# Reading a nanobody interface on an RCK domain

The target is an RCK C-terminal domain-containing protein from Clostridia, possibly just one domain of it: MAALMLRPTVISFLDMNTHVGDVILDLEDVVLGPSSPLLGQTLRAVKIPEKTGLIVLAIKKAAGQMIFNPGSDEKLLVGDSMIVLGTDEQINALKRLSHDSGERACP

The starting nanobody is: EVKLVESGGGLVQPGGSLRLSCAASGSISSFLGIGWYRQTPGKQRDLVADILRSGRTIYGDSVKGRFTISRDNTKNTVYLQMNSLKPEDTAVYYCYGVDSNRNAYWGQGTQVTVSS

Folding the sequences together gives this model.
């Protein structure tokens, strides 16, 4: 489903974060837990694309609303989920920023 | 299912203080976060304060330094001490919590009015 929404240029951009043509792109949610250092910050302040190479496609607020293409002033709160697209390495980098360690096993 | 009930709202003069309480019908010790939002008519709810399971506190920019959030897990209650109140603090204050399963809970709200 997510791949049908991506343009070739966007796909090429995501691929430039790998050295090998066997890259698998995943659409995944990253939940903000109570220990996350990202809590209380805006998307502008956390700089996820610069630190990880990911694109944040949406935020599902704990209160139930889904914010597609969230603005830079959107604050990250406990229980929110970031819907992201990227490689396993990029997603693991975000999990480390969000939770000190991801639930996925480290490579 | 946990119910949240706010109390302590009312009318106060600028520079005054109020203490809001949020009583939970069940245990809040496992909540990921619990705290306060406020809403003025026609606007979205704004974060006032949140206290995380870790004890870390998060405040909205306009209330930092004036408001203090605390929790008492044995009483299943969260408090918001509001000092140096300003007319712009006038709003309905909602208790809000997120449990360990990411279920969201909202109270019914309590009116705070700061007016001379």
């Amino acid at each position: 489903m997510a791949a049908l929404m991506l343009r070739p240029t966007v796909i090429s951009f995501l691929d430039m974060n790998t050295h090998v043509g066997d890259v698998i792109l995943d659409l995944e949610d990253v939940v903000l837990g109570p220990s996350s250092p990202l809590l209380g910050q805006t998307l502008r302040a956390v700089k996820i694309p610069e630190k990880t190479g990911l694109i944040v496609l949406a935020i599902k607020k704990a209160a139930g609303q889904m914010i597609f293409n969230p603005g830079s002033d959107e604050k990250l709160l406990v229980g929110d989920s970031m819907i992201v697209l990227g490689t396993d390495e990029q997603i693991n980098a975000l999990k480390r920023l969000s939770h000190d360690s991801g639930e996925r096993a480290c490579p | 299912e946990v119910k949240l009930v706010e109390s302590g709202g009312g009318l106060v003069q600028p520079g005054g203080s109020l203490r809001l309480s949020c009583a939970a019908s069940g245990s809040i010790s496992s909540f990921l976060g619990i705290g306060w939002y406020r809403q003025t008519p026609g606007k979205q709810r704004d974060l006032v304060a949140d206290i995380l399971r870790s004890g870390r506190t998060i405040y909205g920019d306009s209330v930092k330094g004036r408001f203090t959030i605390s929790r008492d897990n044995t009483k299943n209650t969260v408090y918001l001490q509001m000092n140096s109140l300003k007319p712009e603090d006038t709003a309905v204050y909602y208790c809000y919590g997120v449990d360990s399963n990411r279920n969201a809970y909202w109270g019914q709200g309590t009116q705070v009015t700061v007016s001379s």

Residues are numbered sequentially along each chain, not by an antibody scheme. The site is mostly loops, with a nonpolar patch formed by the target's P34, L39, G40, L77 and V78. At the start, the binder meets this patch with L32 in CDR1, L52 and I58 in CDR2, and framework residues Y37 and L47, while its R56 hydrogen-bonds to the backbone of target S36 and L39. Binder Y96 and W106 rest on target A63, and binder R102 reaches the strand residues V31 and S81.

Every structure here is computed, and every effect comes from comparing modelled interfaces, with nothing measured. All changes are to the binder, and each variant is built from and compared with the working design, the best so far.

## CDR1

Would one expect the I34->M variant to bind less well than the starting design? No, better binding is predicted, and it becomes the working design. Neither side chain steadily touches the target, so the effect is presumably indirect. Binder D50 and I58 gain contact with target L77, and binder L47 with target K75, while L52 loosens from target L39 and R56 loses its bond to target S36.

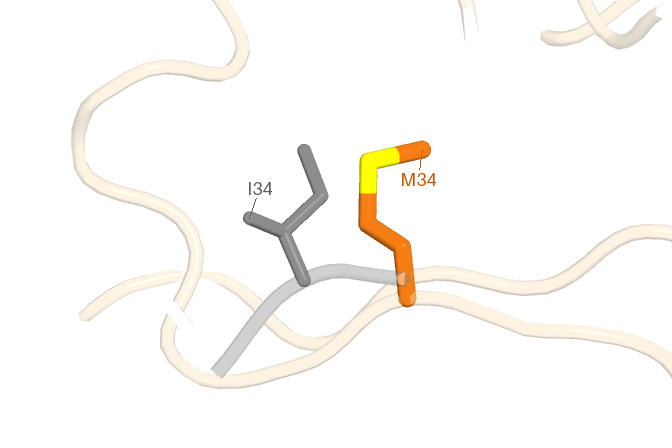
I34->M has no target residue near enough to draw; in the close-ups, the old side chain is gray, the new one orange and the target's residues blue. These views use one predicted model apiece and draw its polar contacts as dashes; the text follows the consensus of the predictions, so the two can differ.

Is predicted binding lost with G33->A? No, it is gained, and the change is carried forward. Glycine and alanine both just graze target V78, but binder Y96 settles back onto target A63. Alanine restricts the backbone more than glycine does, which may steady CDR1.

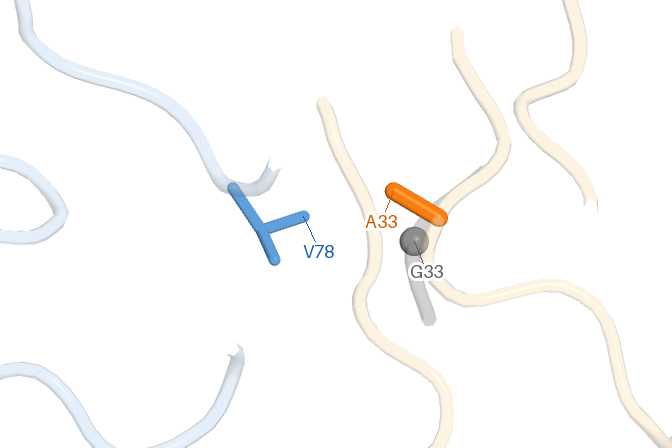
G33->A beside target V78.

## CDR2 and the base of CDR3

Does L52->H leave predicted binding unchanged? No, it drops sharply. The leucine lightly touches target P34, L39 and V78, whereas with histidine the model cannot place the binder with confidence. A polar ring probably suits these nonpolar neighbours poorly.

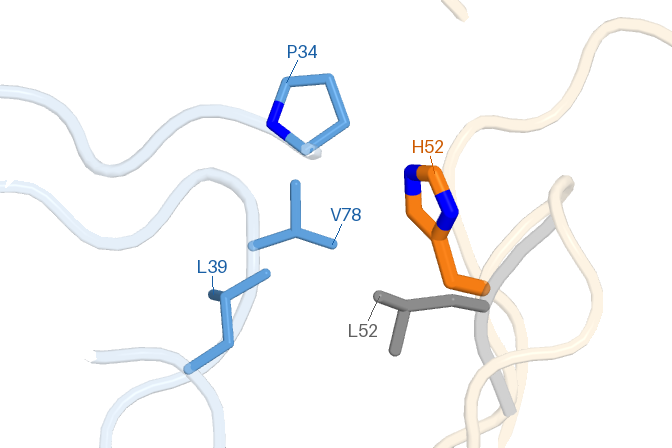
L52->H with target P34, L39 and V78.

Does Y96->W improve the modelled binding? No, it is a large step back. Tryptophan keeps tyrosine's contact with target A63 and adds A62, but binder L47 comes off target K75 and binder D50 off L77. The larger ring may shift the binder, gaining locally at the expense of packing elsewhere.

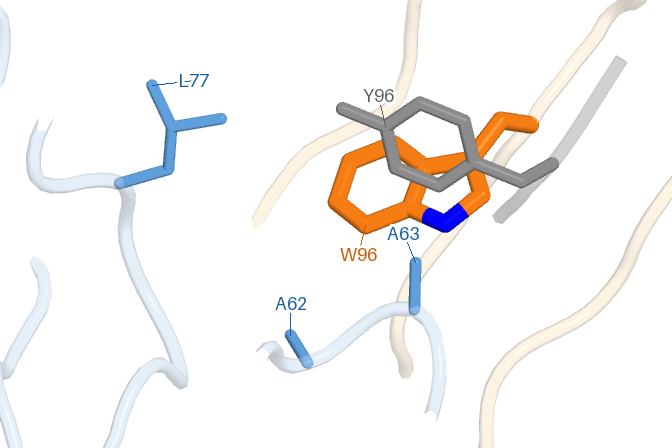
Y96->W with target A62, A63 and L77.

Is I58->A likely to damage the interface? Yes, predicted binding suffers badly, and no reliable pose emerges. Isoleucine lies against target L39, G40 and L77, bridging two loops. A lone methyl group probably cannot fill that space.

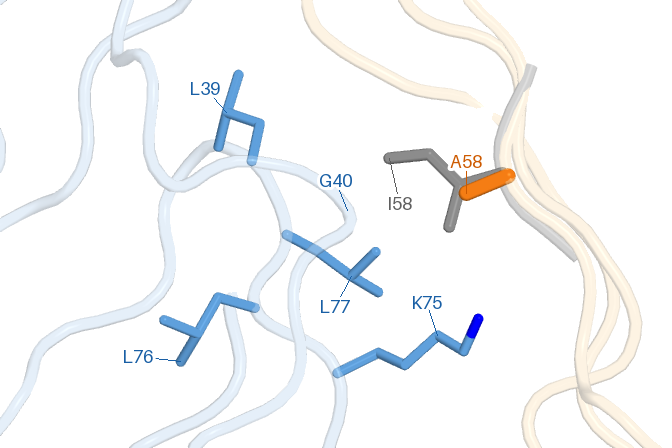
I58->A, laid onto the working design's pose, with target L39, G40, K75, L76 and L77.

Would one anticipate weaker binding from Y59->V + Y96->L? Yes, much weaker binding is predicted, with no dependable placement of the binder. In the working design, Y59 hydrogen-bonds through its backbone to target K75, and Y96 rests on target A63. Two aromatic rings go at once, so this variant cannot apportion the blame.

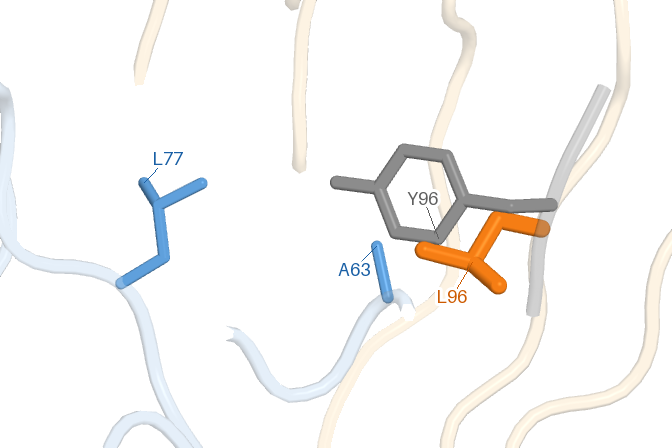
The Y96->L change with target A63 and L77.

Does the model lose binding with Y96->R? Yes, predicted binding declines. The binder adopts a different pose, with arginine against target P34 where tyrosine lay against A63. A flexible, charged chain seems a poor substitute for a ring resting on a methyl group.

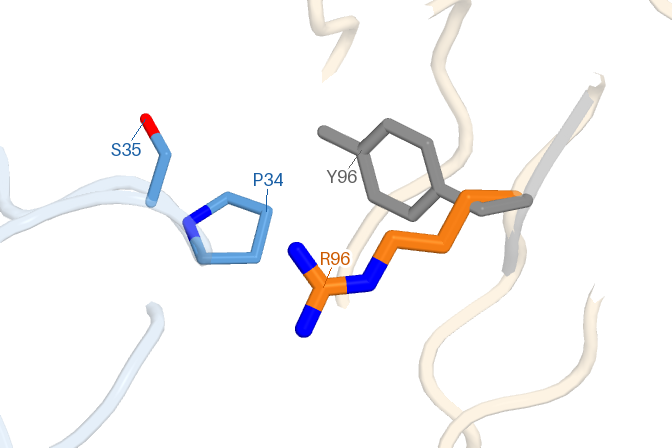
Y96->R near target P34 and S35, with the old binder laid onto the new pose.

Does predicted binding stay the same with I58->F? No, it falls steeply, and the pose becomes uncertain. Phenylalanine is hydrophobic too, but larger and flat. Since alanine also fares badly, the space among target L39, G40 and L77 appears to select for isoleucine's size and shape.

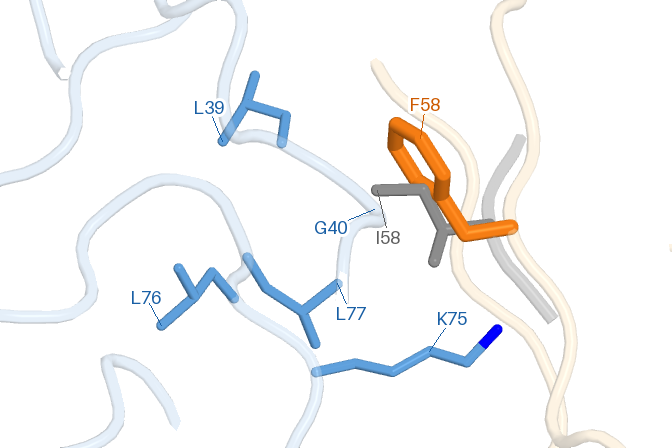
I58->F with target L39, G40, K75, L76 and L77.

## Around target V78, V31 and A63

Is the L32->V variant a predicted improvement? No, it is a regression. Valine sits more firmly on target V78 than leucine does, and binder R102 gains contact with target G79. These contacts do not explain the decline, a reminder that more touching need not mean a better interface.

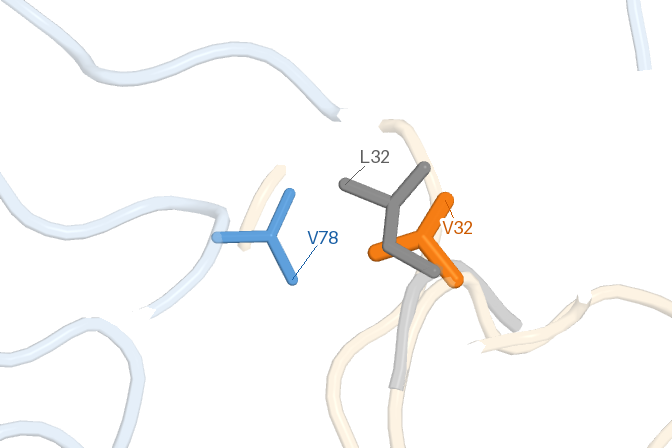
L32->V beside target V78.

Does R102->K harm the modelled interface? Yes, binding likely suffers. Lysine keeps the positive charge and, like arginine, lies against target V31, but binder Y96 loses target A63. Arginine's longer reach and flat, polar tip may help position CDR3 in a way that charge alone cannot.

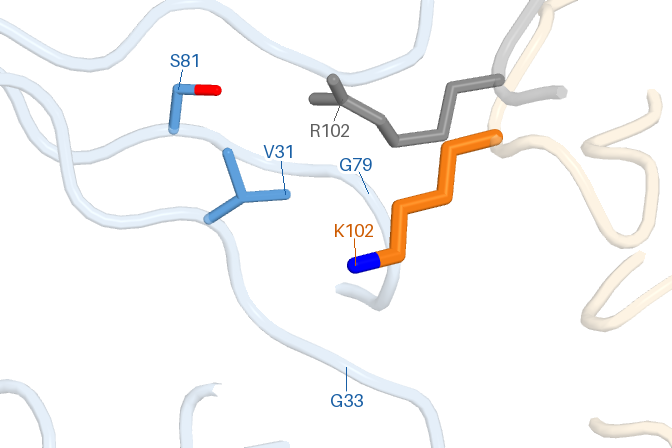
R102->K with target V31, G33, G79 and S81.

Would Y96->L on its own be expected to bind less well than the working design? Yes, weaker binding is predicted. Leucine only skims target A63. Binder R102 picks up target G79, but L47 and Y59 lose target K75, and D50 loses target L77. Tyrosine therefore seems to support the fit well beyond its own contact. The decline is milder than with Y59->V + Y96->L, suggesting that Y59->V adds harm in that pair.

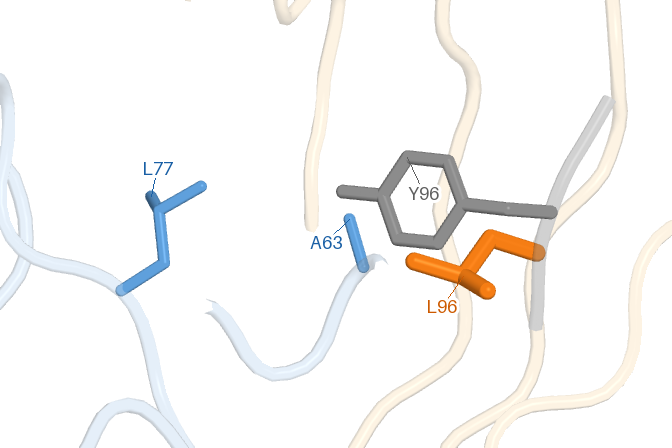
Y96->L with target A63 and L77.

Is binding predicted to be lost with Y96->D? Yes, it declines greatly. Aspartate gives up tyrosine's contact with target A63 and forms a salt bridge with the target's R96, in a different pose. As with arginine, a charge here accompanies a rearranged complex, and the new ion pair evidently does not make up for the original fit.

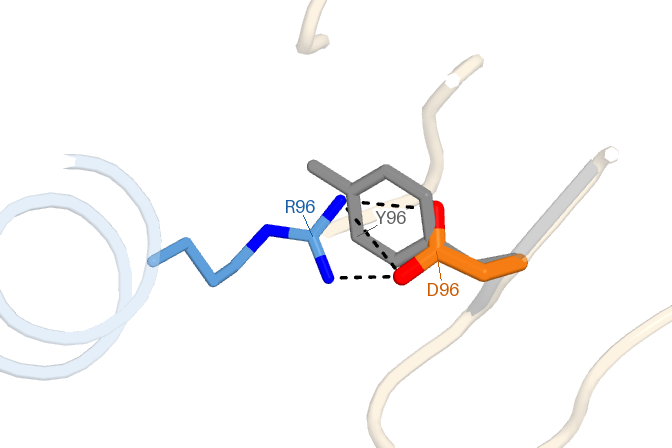
Y96->D with the target's R96, the old binder laid onto the new pose.

Does V98->Y leave the computed binding where it is? No, it goes down. Valine rests on target A62, and tyrosine keeps that contact while reaching G79, but binder L47 parts from target K75. As with Y96->W, extra bulk in CDR3 may nudge the binder away from contacts elsewhere.

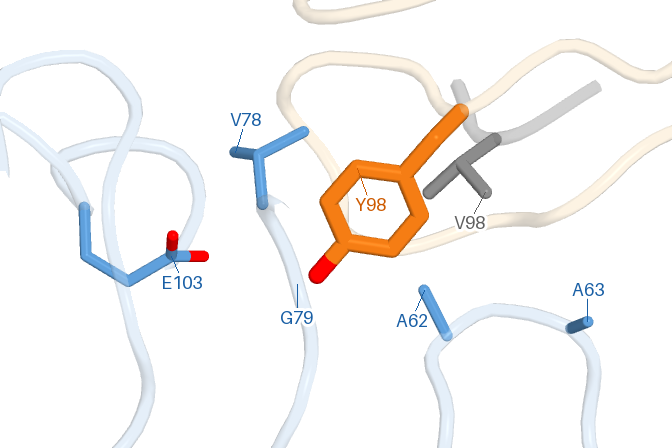
V98->Y with target A62, A63, V78, G79 and E103.

Does R56->K + A104->G represent an improvement in predicted binding? No, the pair is a step back. Arginine at 56 lies against target L39 and hydrogen-bonds to its backbone, whereas lysine merely brushes it. Alanine at 104 sits on target A63, whereas glycine only grazes A62 and A63. Binder Y37 gains target L77, but both changed positions loosen, and either could be responsible.

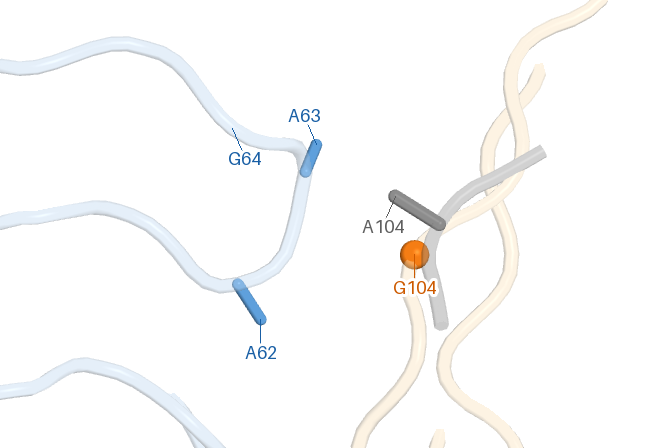
The A104->G change with target A62, A63 and G64.

Would A104->V damage the interface? Yes, predicted binding suffers severely, and the model finds no convincing pose. Alanine's methyl group already meets target A63, so valine's branched side chain probably crowds this turn of the target.

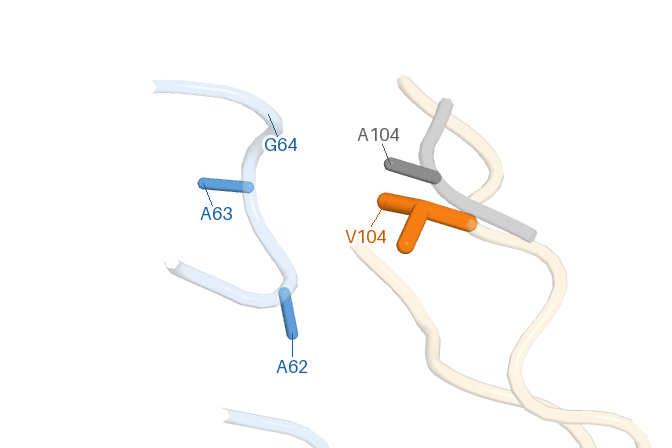
A104->V with target A62, A63 and G64.

## CDR2 and its neighbours

Would one anticipate that R53->S + S54->D binds less well than the working design? No, better binding is predicted, and both changes are kept. Neither position has a steady target contact before or after, but nearby R56 moves its hydrogen bond from the backbone of target L39 to that of P34. The pair makes CDR2 more negative and may alter its shape, though neither change can be credited alone.

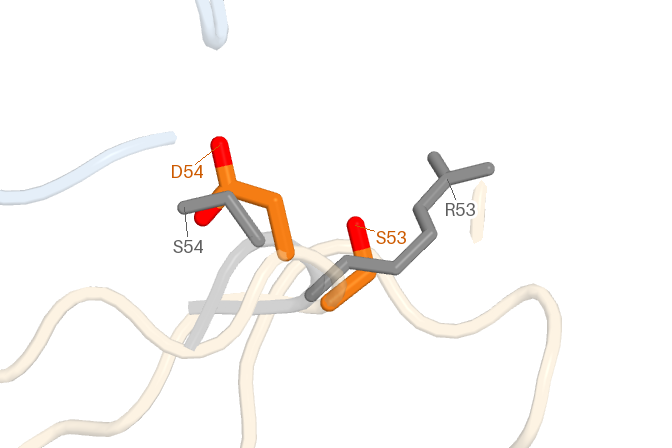
R53->S + S54->D, with no target residue near enough to draw.

Is modelled binding lost with L52->A? Yes, it declines. Leucine lightly touches target L39 and V78, while alanine only grazes V78, and binder R56 loses its bond to target P34. Taken with the histidine variant, this suggests that a sizeable nonpolar side chain here supports CDR2 despite its light contacts.

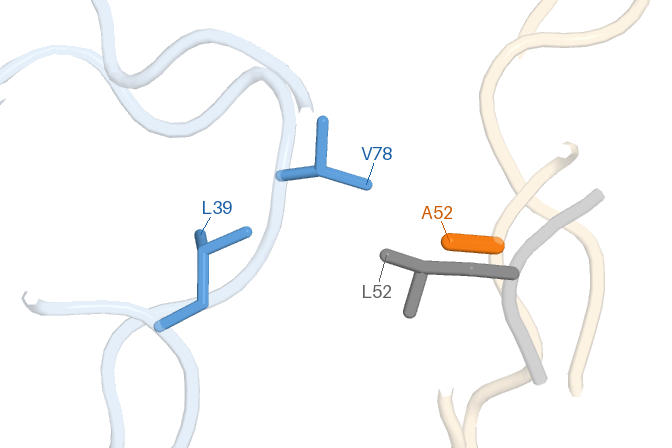
L52->A with target L39 and V78.

Does A33->V + Y59->F leave predicted binding unchanged? No, it weakens. Valine presses more closely on target V78 than alanine does, but phenylalanine only brushes target K75, without tyrosine's backbone hydrogen bond, and binder D50 loses target L77. Removing a side-chain hydroxyl cannot directly remove a backbone bond, so a small shift is likely, caused by either change or both.

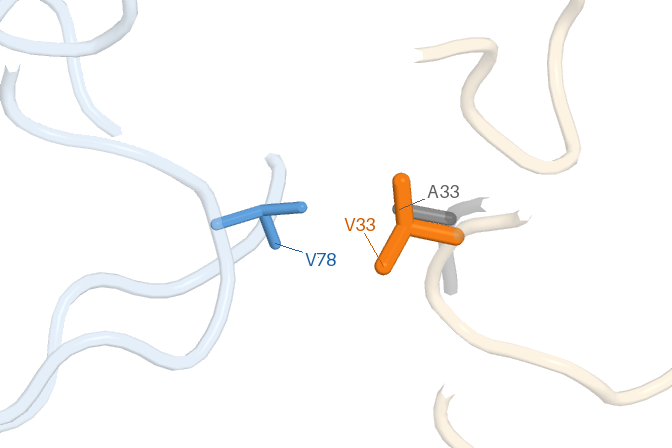
The A33->V change beside target V78.

Is R102->L an improvement in the model? No, predicted binding is far worse, and the binder has no trustworthy pose. Leucine might seem a natural partner for target V31, which arginine lies against, but it is shorter and uncharged. With lysine also falling short, the position appears to need both arginine's reach and its polar tip.

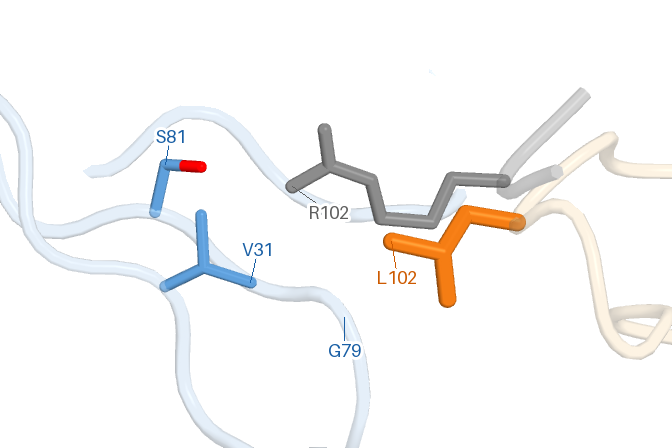
R102->L with target V31, G79 and S81.

## What this target wants

The best design overall carries G33->A + I34->M + R53->S + S54->D: EVKLVESGGGLVQPGGSLRLSCAASGSISSFLAMGWYRQTPGKQRDLVADILSDGRTIYGDSVKGRFTISRDNTKNTVYLQMNSLKPEDTAVYYCYGVDSNRNAYWGQGTQVTVSS

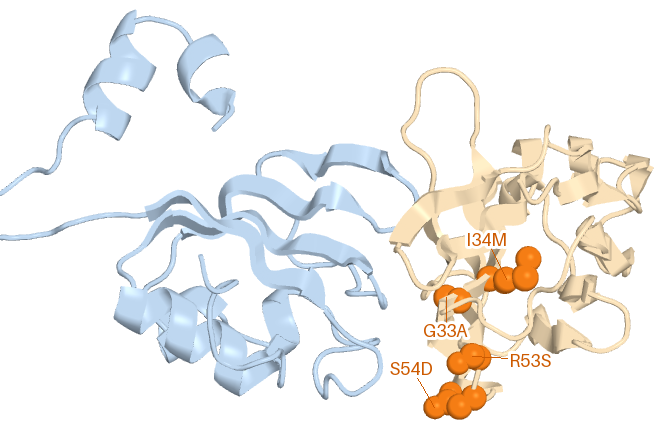
The final complex, with the target pale blue, the binder pale orange and the side chains that differ from the start as orange spheres.

Its predicted binding is far better than the starting design's, though the modelled interface is only moderately confident. All the retained changes lie at positions with little or no direct contact, so they probably work by adjusting how the loops sit.

On the nonpolar patch, the predictions favor a branched, medium-sized isoleucine at binder 58 against target L39, G40 and L77, with leucines at 32 and 52 near V78. Binder L47 and D50 also cover target L77. Polar contacts border this patch in the final model: binder R56 bonds to the backbone of target P34, while target K75 takes a hydrogen bond with the backbone of Y59 and a salt bridge with D61, a position no variant tests.

At the target's A62 and A63, the predictions favor a close fit, with tyrosine at binder 96, a compact valine at 98 and a small alanine at 104. Binder W106 also lies against A63 and hydrogen-bonds to its backbone. Against target V31, they favor arginine at 102.

They disfavor extra bulk at 58, 96, 98 or 104, smaller side chains at 32, 52, 58 or 96, a polar ring at 52, a charge at 96, and lysine or leucine at 102. Above all, they favor preserving the whole fit, including the contacts at target K75 and L77, over adding one local contact.